A histidine on one strand of the target, a DUF5655 domain-containing protein from Armatimonadota, lay amid a site built mostly of strands, with further histidines, small hydrophobic residues and a few charged side chains around it. The binder was a nanobody that met this surface with all three of its CDR loops. Every structure and effect described here was computed, by predicting the complex and assessing its interface, and none was measured.

The target sequence was: MMIPSLFEGRPKASEIYGSLVPVLNALGAHSVEEKKSSLHVVAGRAAFLGVHPRKDGLRLNLVLARQLAGPRVAKAEQVSAKRYHNEVDIKDVGEIDEELRAWISEAYSRVTSG

The starting nanobody was: QVQLVESGGGLVRPGGSLRLSCAASGSGADTYVLGWYRQAPGKQRELVARIKFLGSTKYADSVKGRFTISRDNAKNAVYLQMNSLKPEDTAVYYCNAKGSYLDGREYWGQGTQVTVSS

The two are predicted to dock like this:
């Protein structure tokens, strides 16, 4: 069994992550680093996305050069001069929409464009 | 790599004041949390105060109202103003820098001695 312990007991998070994987693969070269409580998705020079399984879904941390706003954004914080952590809760596969895909692509481009 | 350089320690009488300084230098000196820890002889190292990039602070209960942490993001520096010092504040004080959640890195200074004594 190759299911990470990170998703143990969290079938909704696993389902949503399964739908997120094709989105990540469409971006280009990347790697996924499993940590104690999250996955760090890495490309180019840095991690651009954190994935936290929750009982009712996933919390994503999108690393951007700007702060996101709006009702989907659970928390946004400037963590350095050039980086903002933007946390978004995803509770259903249908919430992986054009807007979220665009945000993920923006985060990916930030770390892969020189 | 990030290097932390502390200054400002010394010997002071009870009721006195000291100001500790620490600058983070080196390639990639982009620190989210800066802070001060202290360790007295025979004791475990404990948090004194820490400050996040936008100024959010946390203090140990034993120093609230007496110590003030601040940071200068342009210089990547952190300061600890220590007022109304007591003998129990005697310890080696360590500067600490920690990256954000996705950064994962943590750095420590070599420490500076603070002695509060008659």
């Amino acid at each position: 069994m190759m299911i990470p312990s990170l998703f143990e007991g969290r079938p909704k998070a696993s389902e949503i992550y399964g739908s997120l994987v094709p989105v990540l693969n469409a971006l280009g070269a990347h790697s996924v680093e499993e940590k104690k409580s999250s996955l760090h998705v890495v490309a180019g020079r840095a991690a651009f996305l954190g994935v936290h399984p929750r009982k009712d879904g996933l919390r994503l941390n999108l690393v951007l050069a700007r702060q996101l706003a709006g009702p989907r954004v659970a928390k946004a914080e400037q963590v350095s001069a050039k980086r903002y952590h933007n946390e978004v809760d995803i509770k259903d596969v249908g919430e992986i929409d054009e807007e979220l895909r665009a945000w993920i692509s923006e985060a990916y481009s930030r770390v892969t464009s020189g | 790599q990030v290097q932390l350089v502390e200054s400002g320690g010394g010997l002071v009488r009870p009721g006195g004041s000291l100001r500790l300084s620490c600058a983070a230098s080196g390639s990639g000196a982009d620190t989210y949390v800066l802070g001060w820890y202290r360790q007295a002889p025979g004791k475990q190292r404990e948090l004194v105060a820490r400050i996040k990039f936008l100024g959010s602070t946390k203090y140990a209960d034993s120093v609230k109202g007496r110590f003030t942490i601040s940071r200068d993001n342009a210089k990547n520096a952190v300061y600890l103003q220590m007022n109304s010092l007591k003998p129990e504040d005697t310890a080696v004080y360590y500067c600490n820098a920690k990256g954000s959640y996705l950064d994962g890195r943590e750095y420590w200074g070599q420490g500076t001695q603070v002695t509060v004594s008659s």

Residues were numbered sequentially along each chain, without an antibody numbering scheme. Swapped residues always belonged to the binder, and the partners named for them to the target. Each design was made from the incumbent, the best design up to that point, and compared with it.

The first design changed Asp30 to Glu in CDR1 and Asp103 to Glu in CDR3. Asp30 had formed a hydrogen bond with Ser80 and a salt bridge with Arg83, while Asp103 had no stable partner. The pair was predicted to be harmless but brought no gain, and was not kept. Glu30 only grazed the target, Glu103 formed salt bridges with Arg83 and Arg110, and the binder's Ser100 lost its hydrogen bond to Arg83. The new charge pairs may simply have offset the lost bonds.

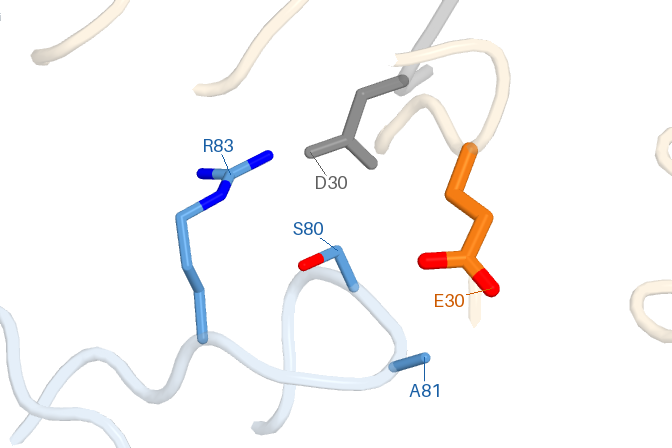
Asp30 to Glu beside Ser80, Ala81 and Arg83, with the old side chain gray, the new one orange and target residues blue. These views use one predicted model apiece and draw its polar contacts as dashes; the description keeps to bonds found in a majority of the models.

Next came Phe53 to Ser in CDR2 and Tyr101 to Ala in CDR3. Phe53 had covered Gln78, Val79 and Ser80; Tyr101 had lain against His52, Asn61 and His85, hydrogen-bonding to His52. Predicted binding was far weaker, and the complex could not be modelled reliably. Removing both aromatic rings probably stripped away too much contact surface.

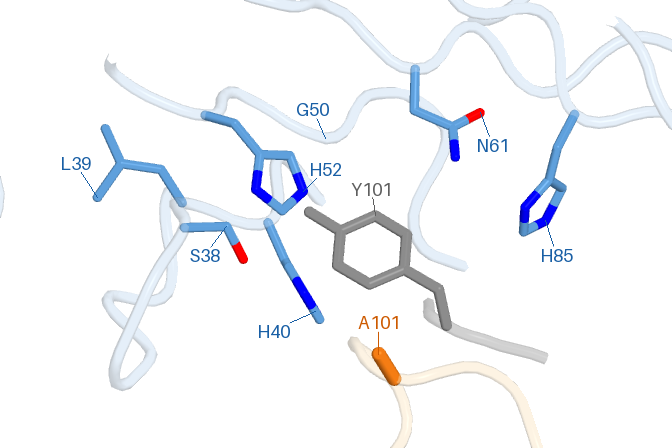
Tyr101 to Ala, laid onto the earlier pose, near target His52, Asn61 and His85.

Asp30 to Asn, at the Ser80 and Arg83 contact, was combined with Leu102 to Asn in CDR3, where the leucine had nestled among His40, Leu49, Asn61 and His85. This was a much poorer predicted binder. No trustworthy arrangement emerged, but losing a charge and placing an amide in a partly hydrophobic hollow were both plausible costs.

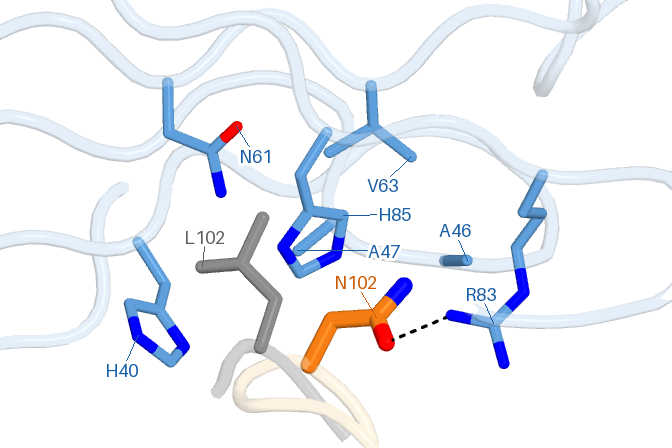
Leu102 to Asn near target His40, Asn61, Val63 and His85.

Phe53 to Leu and Leu102 to Ile altered the ring over Gln78 to Ser80 and the leucine beside His40 and Leu49. The swaps were predicted to be very harmful, leaving the binder's placement uncertain. Since both preserved hydrophobicity, shape probably mattered at one or both positions.

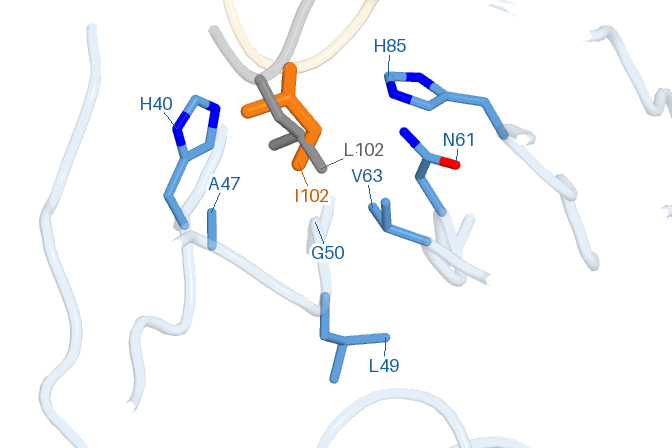
Leu102 to Ile among target His40, Leu49, Val63 and His85.

Within CDR3, Ser100 to Thr was paired with Asp103 to Tyr. Ser100 had touched Val79 and hydrogen-bonded to Arg83 and His85, whereas Asp103 had made no lasting contact. Predicted binding was stronger, and this design became the incumbent. Thr100 rested against Val79 and His85 without the serine's hydrogen bonds, Tyr103 merely brushed Arg83, and the binder's Tyr101 no longer pressed against Asn61. The extra methyl group may have suited the surface beside Val79, although neither swap was tested alone.

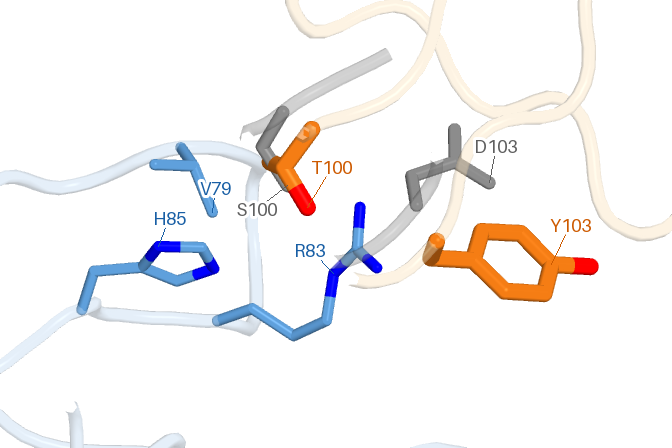
Ser100 to Thr and Asp103 to Tyr with target Val79, Arg83 and His85.

The following design introduced Leu54 to Gln in CDR2 and Gly104 to Pro in CDR3. Leu54 had leaned on Gln78, and Gly104 had no regular partner. Together they were predicted to boost binding, and both joined Thr100 and Tyr103 in the new incumbent. Gln54 kept the contact with Gln78 and added a hydrogen bond to its backbone. Pro104 stayed clear of the target but may have stiffened the loop, so either swap could have been responsible. Several unchanged binder residues also had different partners in this model.

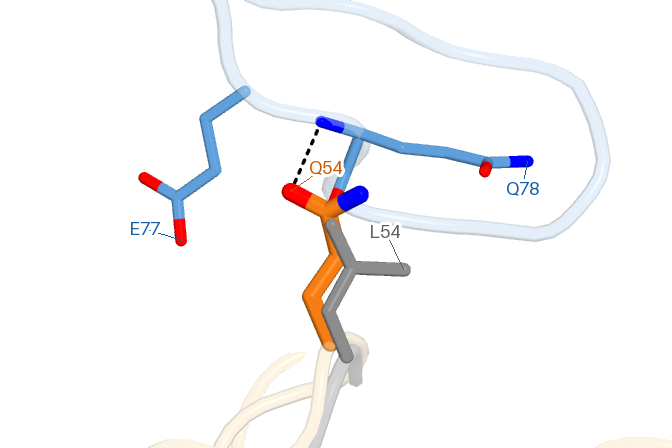
Leu54 to Gln beside target Glu77 and Gln78.

Asp30, now hydrogen-bonded only to Ser80, was changed to Ser, along with Gln54 to Ser at the Gln78 contact. The result was a far poorer predicted binder. Ser30 just skimmed Ser80 and Arg83, and Ser54 just skimmed Glu77, although the binder's Tyr101 regained close contact with Asn61. Both serines appeared too short to maintain the earlier hydrogen bonds.

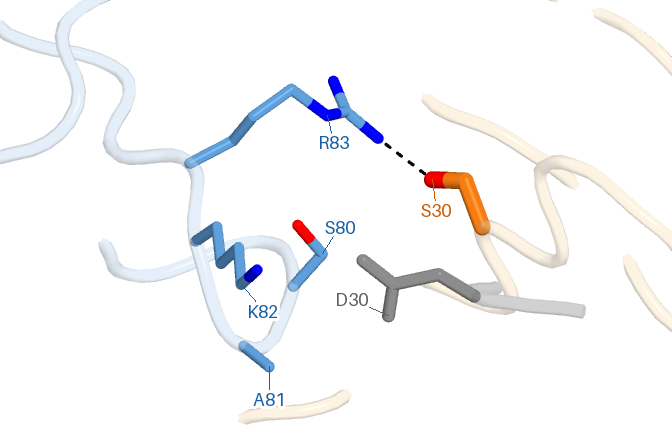
Asp30 to Ser near target Ser80, Ala81 and Arg83.

Thr100 to His and Leu102 to Tyr put rings into CDR3. Thr100 had sat against Val79 and His85, and Leu102 now lay among His40, Ala47, Gly50 and His85. The pair was predicted to diminish binding greatly. Yet His100 added a hydrogen bond to His85, and Tyr102 reached Val63 and bonded to His52 and Asn61, while the binder's Tyr101 lost its own bond to Asn61. Crowding was possible, but the contacts did not explain so large a loss.

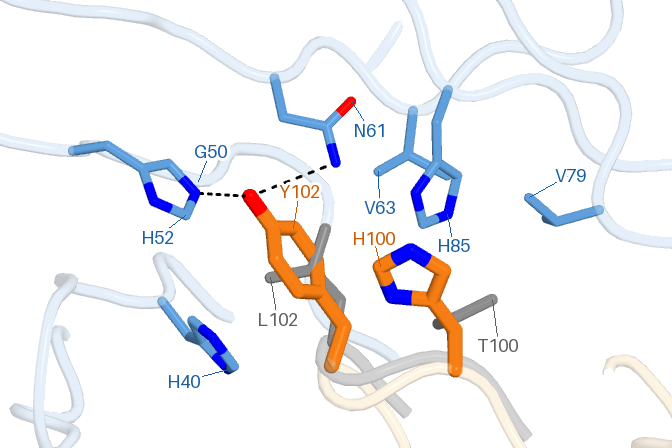
Leu102 to Tyr and Thr100 to His with target His40, His52, Asn61, Val79 and His85.

Asp30 to Ser was tried again, with Gln54 to Tyr, at the residues bonded to Ser80 and the Gln78 backbone. Modelled binding was much weaker, and no dependable complex was obtained. The shortened side chain at position 30 was a suspect, though a bulky ring at 54 might also have fitted badly.

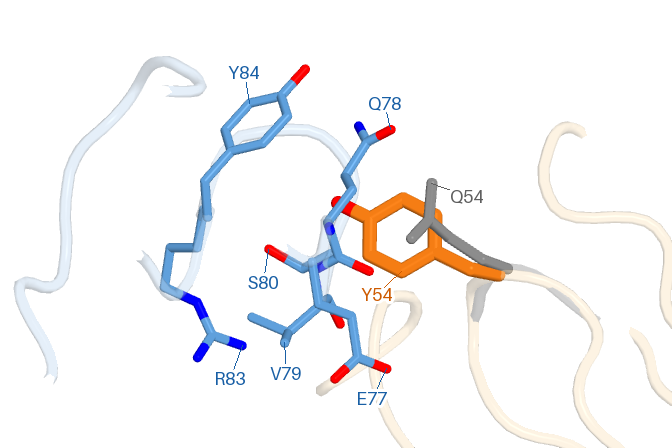
Gln54 to Tyr, laid onto the earlier pose, near target Glu77, Gln78 and Val79.

Tyr101 to Phe accompanied Leu102 to Pro. In the incumbent, Tyr101 lay against His40 and His52 and hydrogen-bonded to His52 and Asn61, next to Leu102 in its hollow. These swaps were predicted to be harmful. Phe101 moved into that hollow, touching His40, Ala47, Leu49, Gly50, Val63 and His85 and bonding to His85 through its backbone, while Pro102 retained only Ala47. The ring seemed to replace the leucine in part, at the expense of the tyrosine's polar contacts.

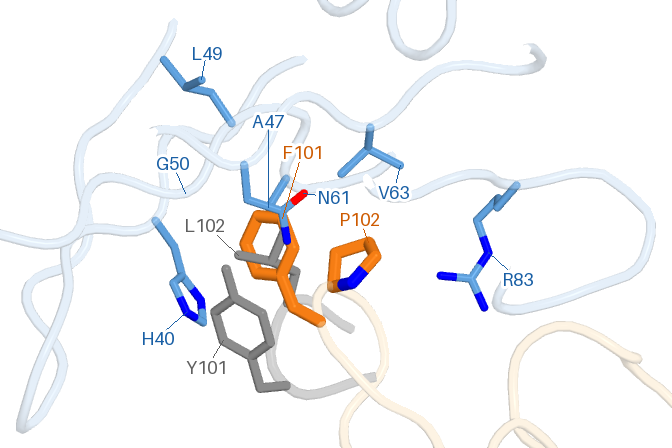
Tyr101 to Phe and Leu102 to Pro with target His40, Ala47, Leu49 and Val63.

Another design joined Phe53 to Leu with Leu102 to Val. Phe53 now spanned Gln78 to Ala81, and Leu102 contacted His40, Ala47, Gly50 and His85. Predicted binding fell sharply, with no convincing docked arrangement. The smaller side chains may have left both surfaces poorly covered.

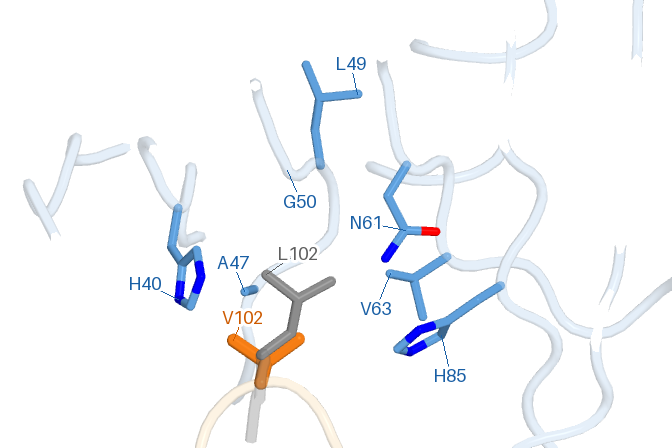
Leu102 to Val among target His40, Ala47, Gly50 and His85.

Tyr32 to Met in CDR1 was made together with Tyr101 to His. Tyr32 had lain across Glu77 and Val79 and hydrogen-bonded to Glu77; Tyr101 had bonded to His52 and Asn61. A much poorer predicted binder resulted, and its position on the target was unresolved. Methionine had no hydroxyl to offer Glu77, and histidine probably lacked the tyrosine's reach.

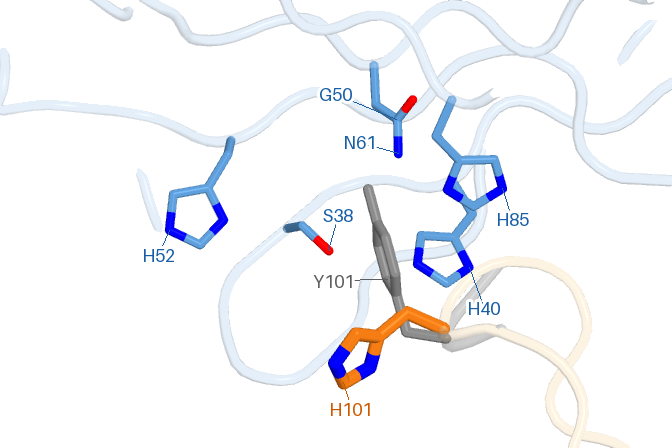
Tyr101 to His near target His40, His52 and Asn61.

Phe53 to Pro and Leu102 to Glu replaced the ring along Gln78 to Ala81 and the leucine between His40 and His85. They were predicted to be severely harmful. The model gave no reliable contacts, but proline could have distorted CDR2, and burying a carboxylate would be expected to be costly.

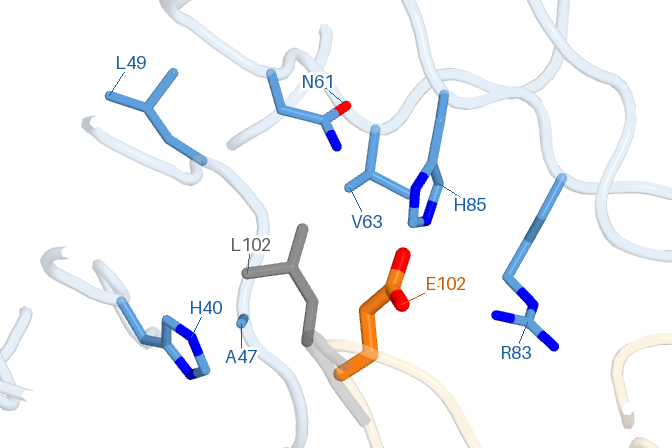
Leu102 to Glu, laid onto the earlier pose, near target His40, Leu49 and His85.

Tyr32 to Thr was coupled with a reversion, Thr100 to Ser. Both old residues had touched Val79, with Tyr32 also engaging Glu77 and Thr100 also His85. Computed binding was far weaker. Thr32 still touched Val79 and bonded to its backbone but lost Glu77, and Ser100 kept only a hydrogen bond to His85. Reduced coverage around Val79 apparently outweighed these bonds and the new contacts of the binder's Tyr103 with Arg83 and Arg110.

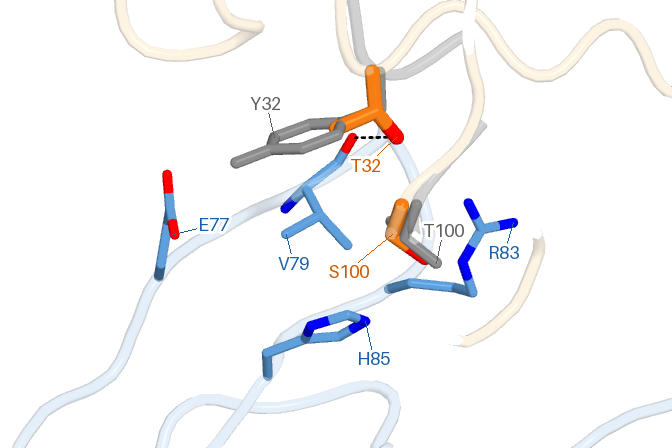
Tyr32 to Thr and Thr100 to Ser with target Glu77, Val79, Arg83 and His85.

Gln54 to Leu, at the Gln78 contact, was combined with Leu102 to Pro in the hollow by His40 and Ala47. The combination was predicted to diminish binding heavily, and the binder found no well-defined position. Proline may have cost more here because Phe101 was absent to fill the hollow, though the swap at 54 confounded that comparison.

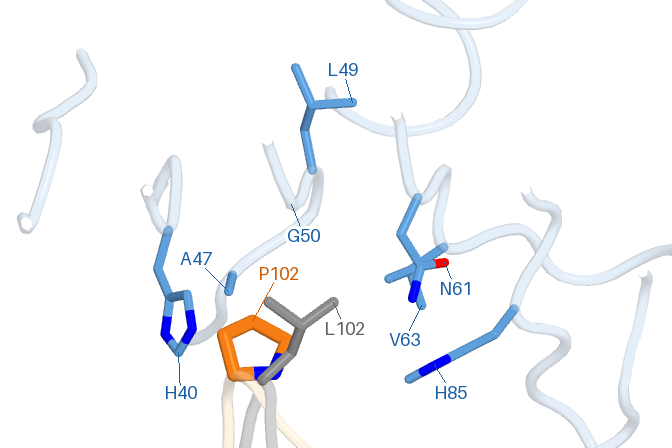
Leu102 to Pro, laid onto the earlier pose, near target His40, Ala47 and His85.

Tyr32 to Lys and Tyr101 to His again changed the tyrosines bonded to Glu77 and to His52 and Asn61. Predicted binding was much weaker, with no credible model of the complex. Lysine could in principle have paired with Glu77, but that possibility seemingly did not compensate for replacing both tyrosines.

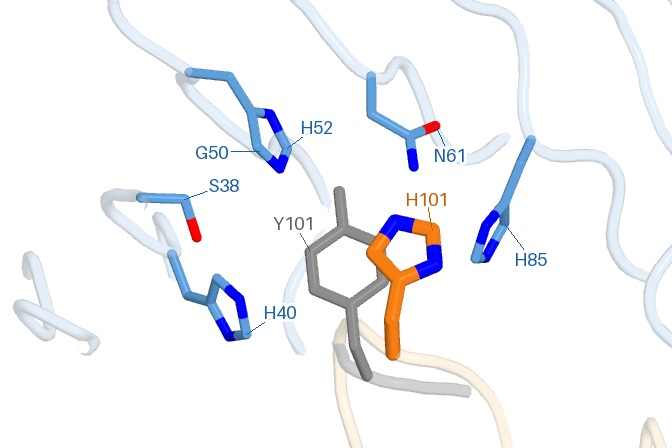
Tyr101 to His beside target Ser38, His40, His52 and Asn61.

Asp30 to Glu and Gln54 to Leu altered the hydrogen-bonding partners of Ser80 and the Gln78 backbone. This design was a poorer predicted binder. Glu30 exchanged Ser80 for a salt bridge with Arg83, and Leu54 touched Gln78 without bonding to it. The salt bridge apparently did not repay the lost hydrogen bonds.

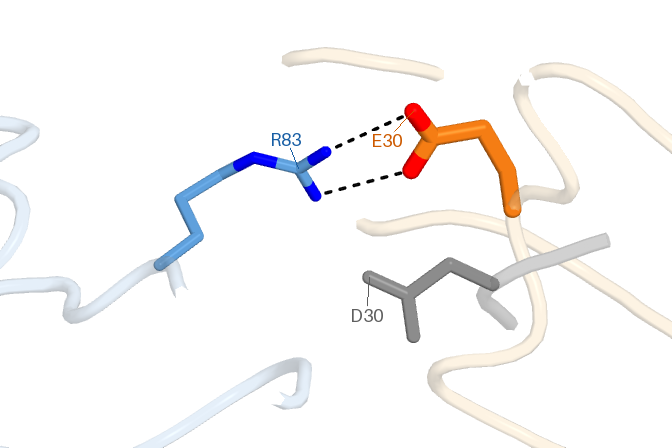
Asp30 to Glu beside target Arg83, with the old binder laid onto the new pose.

Thr31 to Val in CDR1 was paired with Gln54 to Glu. Thr31 had only grazed Val79, while Gln54 held the Gln78 backbone. The swaps were predicted to be harmless, and the incumbent stayed. Val31 remained peripheral, Glu54 left Gln78 to lie against the like-charged Glu77, and the binder's Asp30 gained a hydrogen bond to the Ala81 backbone. That gain may have masked a cost, but the bond to Gln78 seemed dispensable.

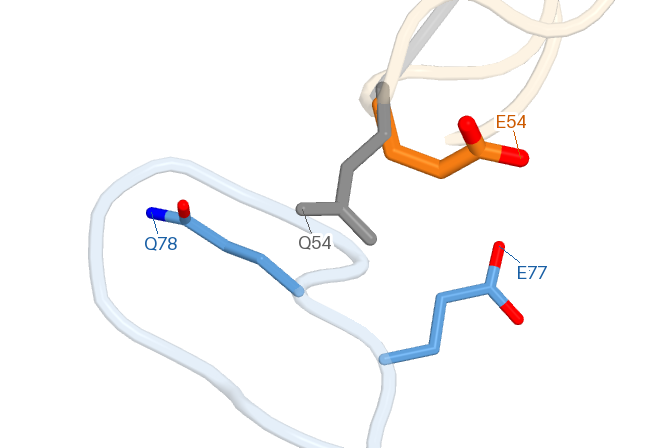
Gln54 to Glu beside target Glu77 and Gln78.

Tyr101 to Ser and Leu102 to Ile changed the ring bonded to His52 and Asn61 and its neighbour in the hollow. Predicted binding was weaker. Ser101 scarcely reached His40, and Ile102 kept His40 and Ala47 but lost Gly50 and His85, so diminished contact was the likely cause. The contacts did not reveal why this loss was milder than those with histidine at 101.

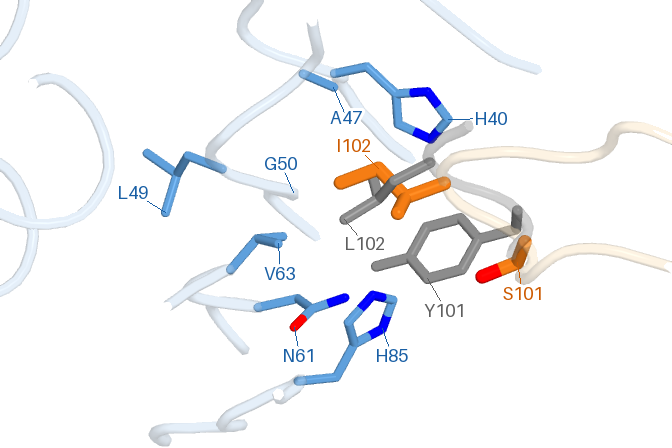
Leu102 to Ile and Tyr101 to Ser with target His40, Ala47, Gly50 and His85.

The best design overall therefore carried Leu54 to Gln, Ser100 to Thr, Asp103 to Tyr and Gly104 to Pro. It was a far better predicted binder than the starting nanobody, although its modelled interface was only moderately certain.

Its sequence was: QVQLVESGGGLVRPGGSLRLSCAASGSGADTYVLGWYRQAPGKQRELVARIKFQGSTKYADSVKGRFTISRDNAKNAVYLQMNSLKPEDTAVYYCNAKGTYLYPREYWGQGTQVTVSS

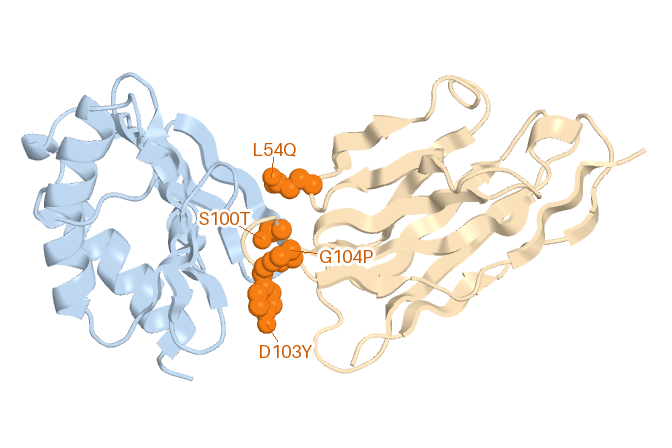
The whole final complex, with the target pale blue, the binder pale orange and side chains that differ from the start shown as orange spheres.

Because swaps came in pairs, the preferences of single positions remained inferences. The predictions favored close coverage of two neighbouring target surfaces. Along Glu77 to Ala81, they favored a tyrosine at binder position 32 to bond with Glu77 and cover Val79, a phenylalanine at 53 to lie along the strand, and a threonine at 100 between Val79 and His85. Around His40 and His85, they favored a leucine at 102 to fill the hollow and a tyrosine at 101 to reach His52 and Asn61. At the margins, the preferred residues were Asp30 for Ser80, glutamine or perhaps glutamate at 54, Tyr103 against Ala46, and Pro104 within the loop.

The changes to avoid were those that accompanied weaker predicted binding: replacing the aromatic residues at 32, 53 or 101, shortening 30 or 54 to serine, and making 102 polar, bulkier, beta-branched or a proline. Added salt bridges and hydrogen bonds were no guarantee of improvement, and the predictions tended to favor side chains whose shape fitted the surface.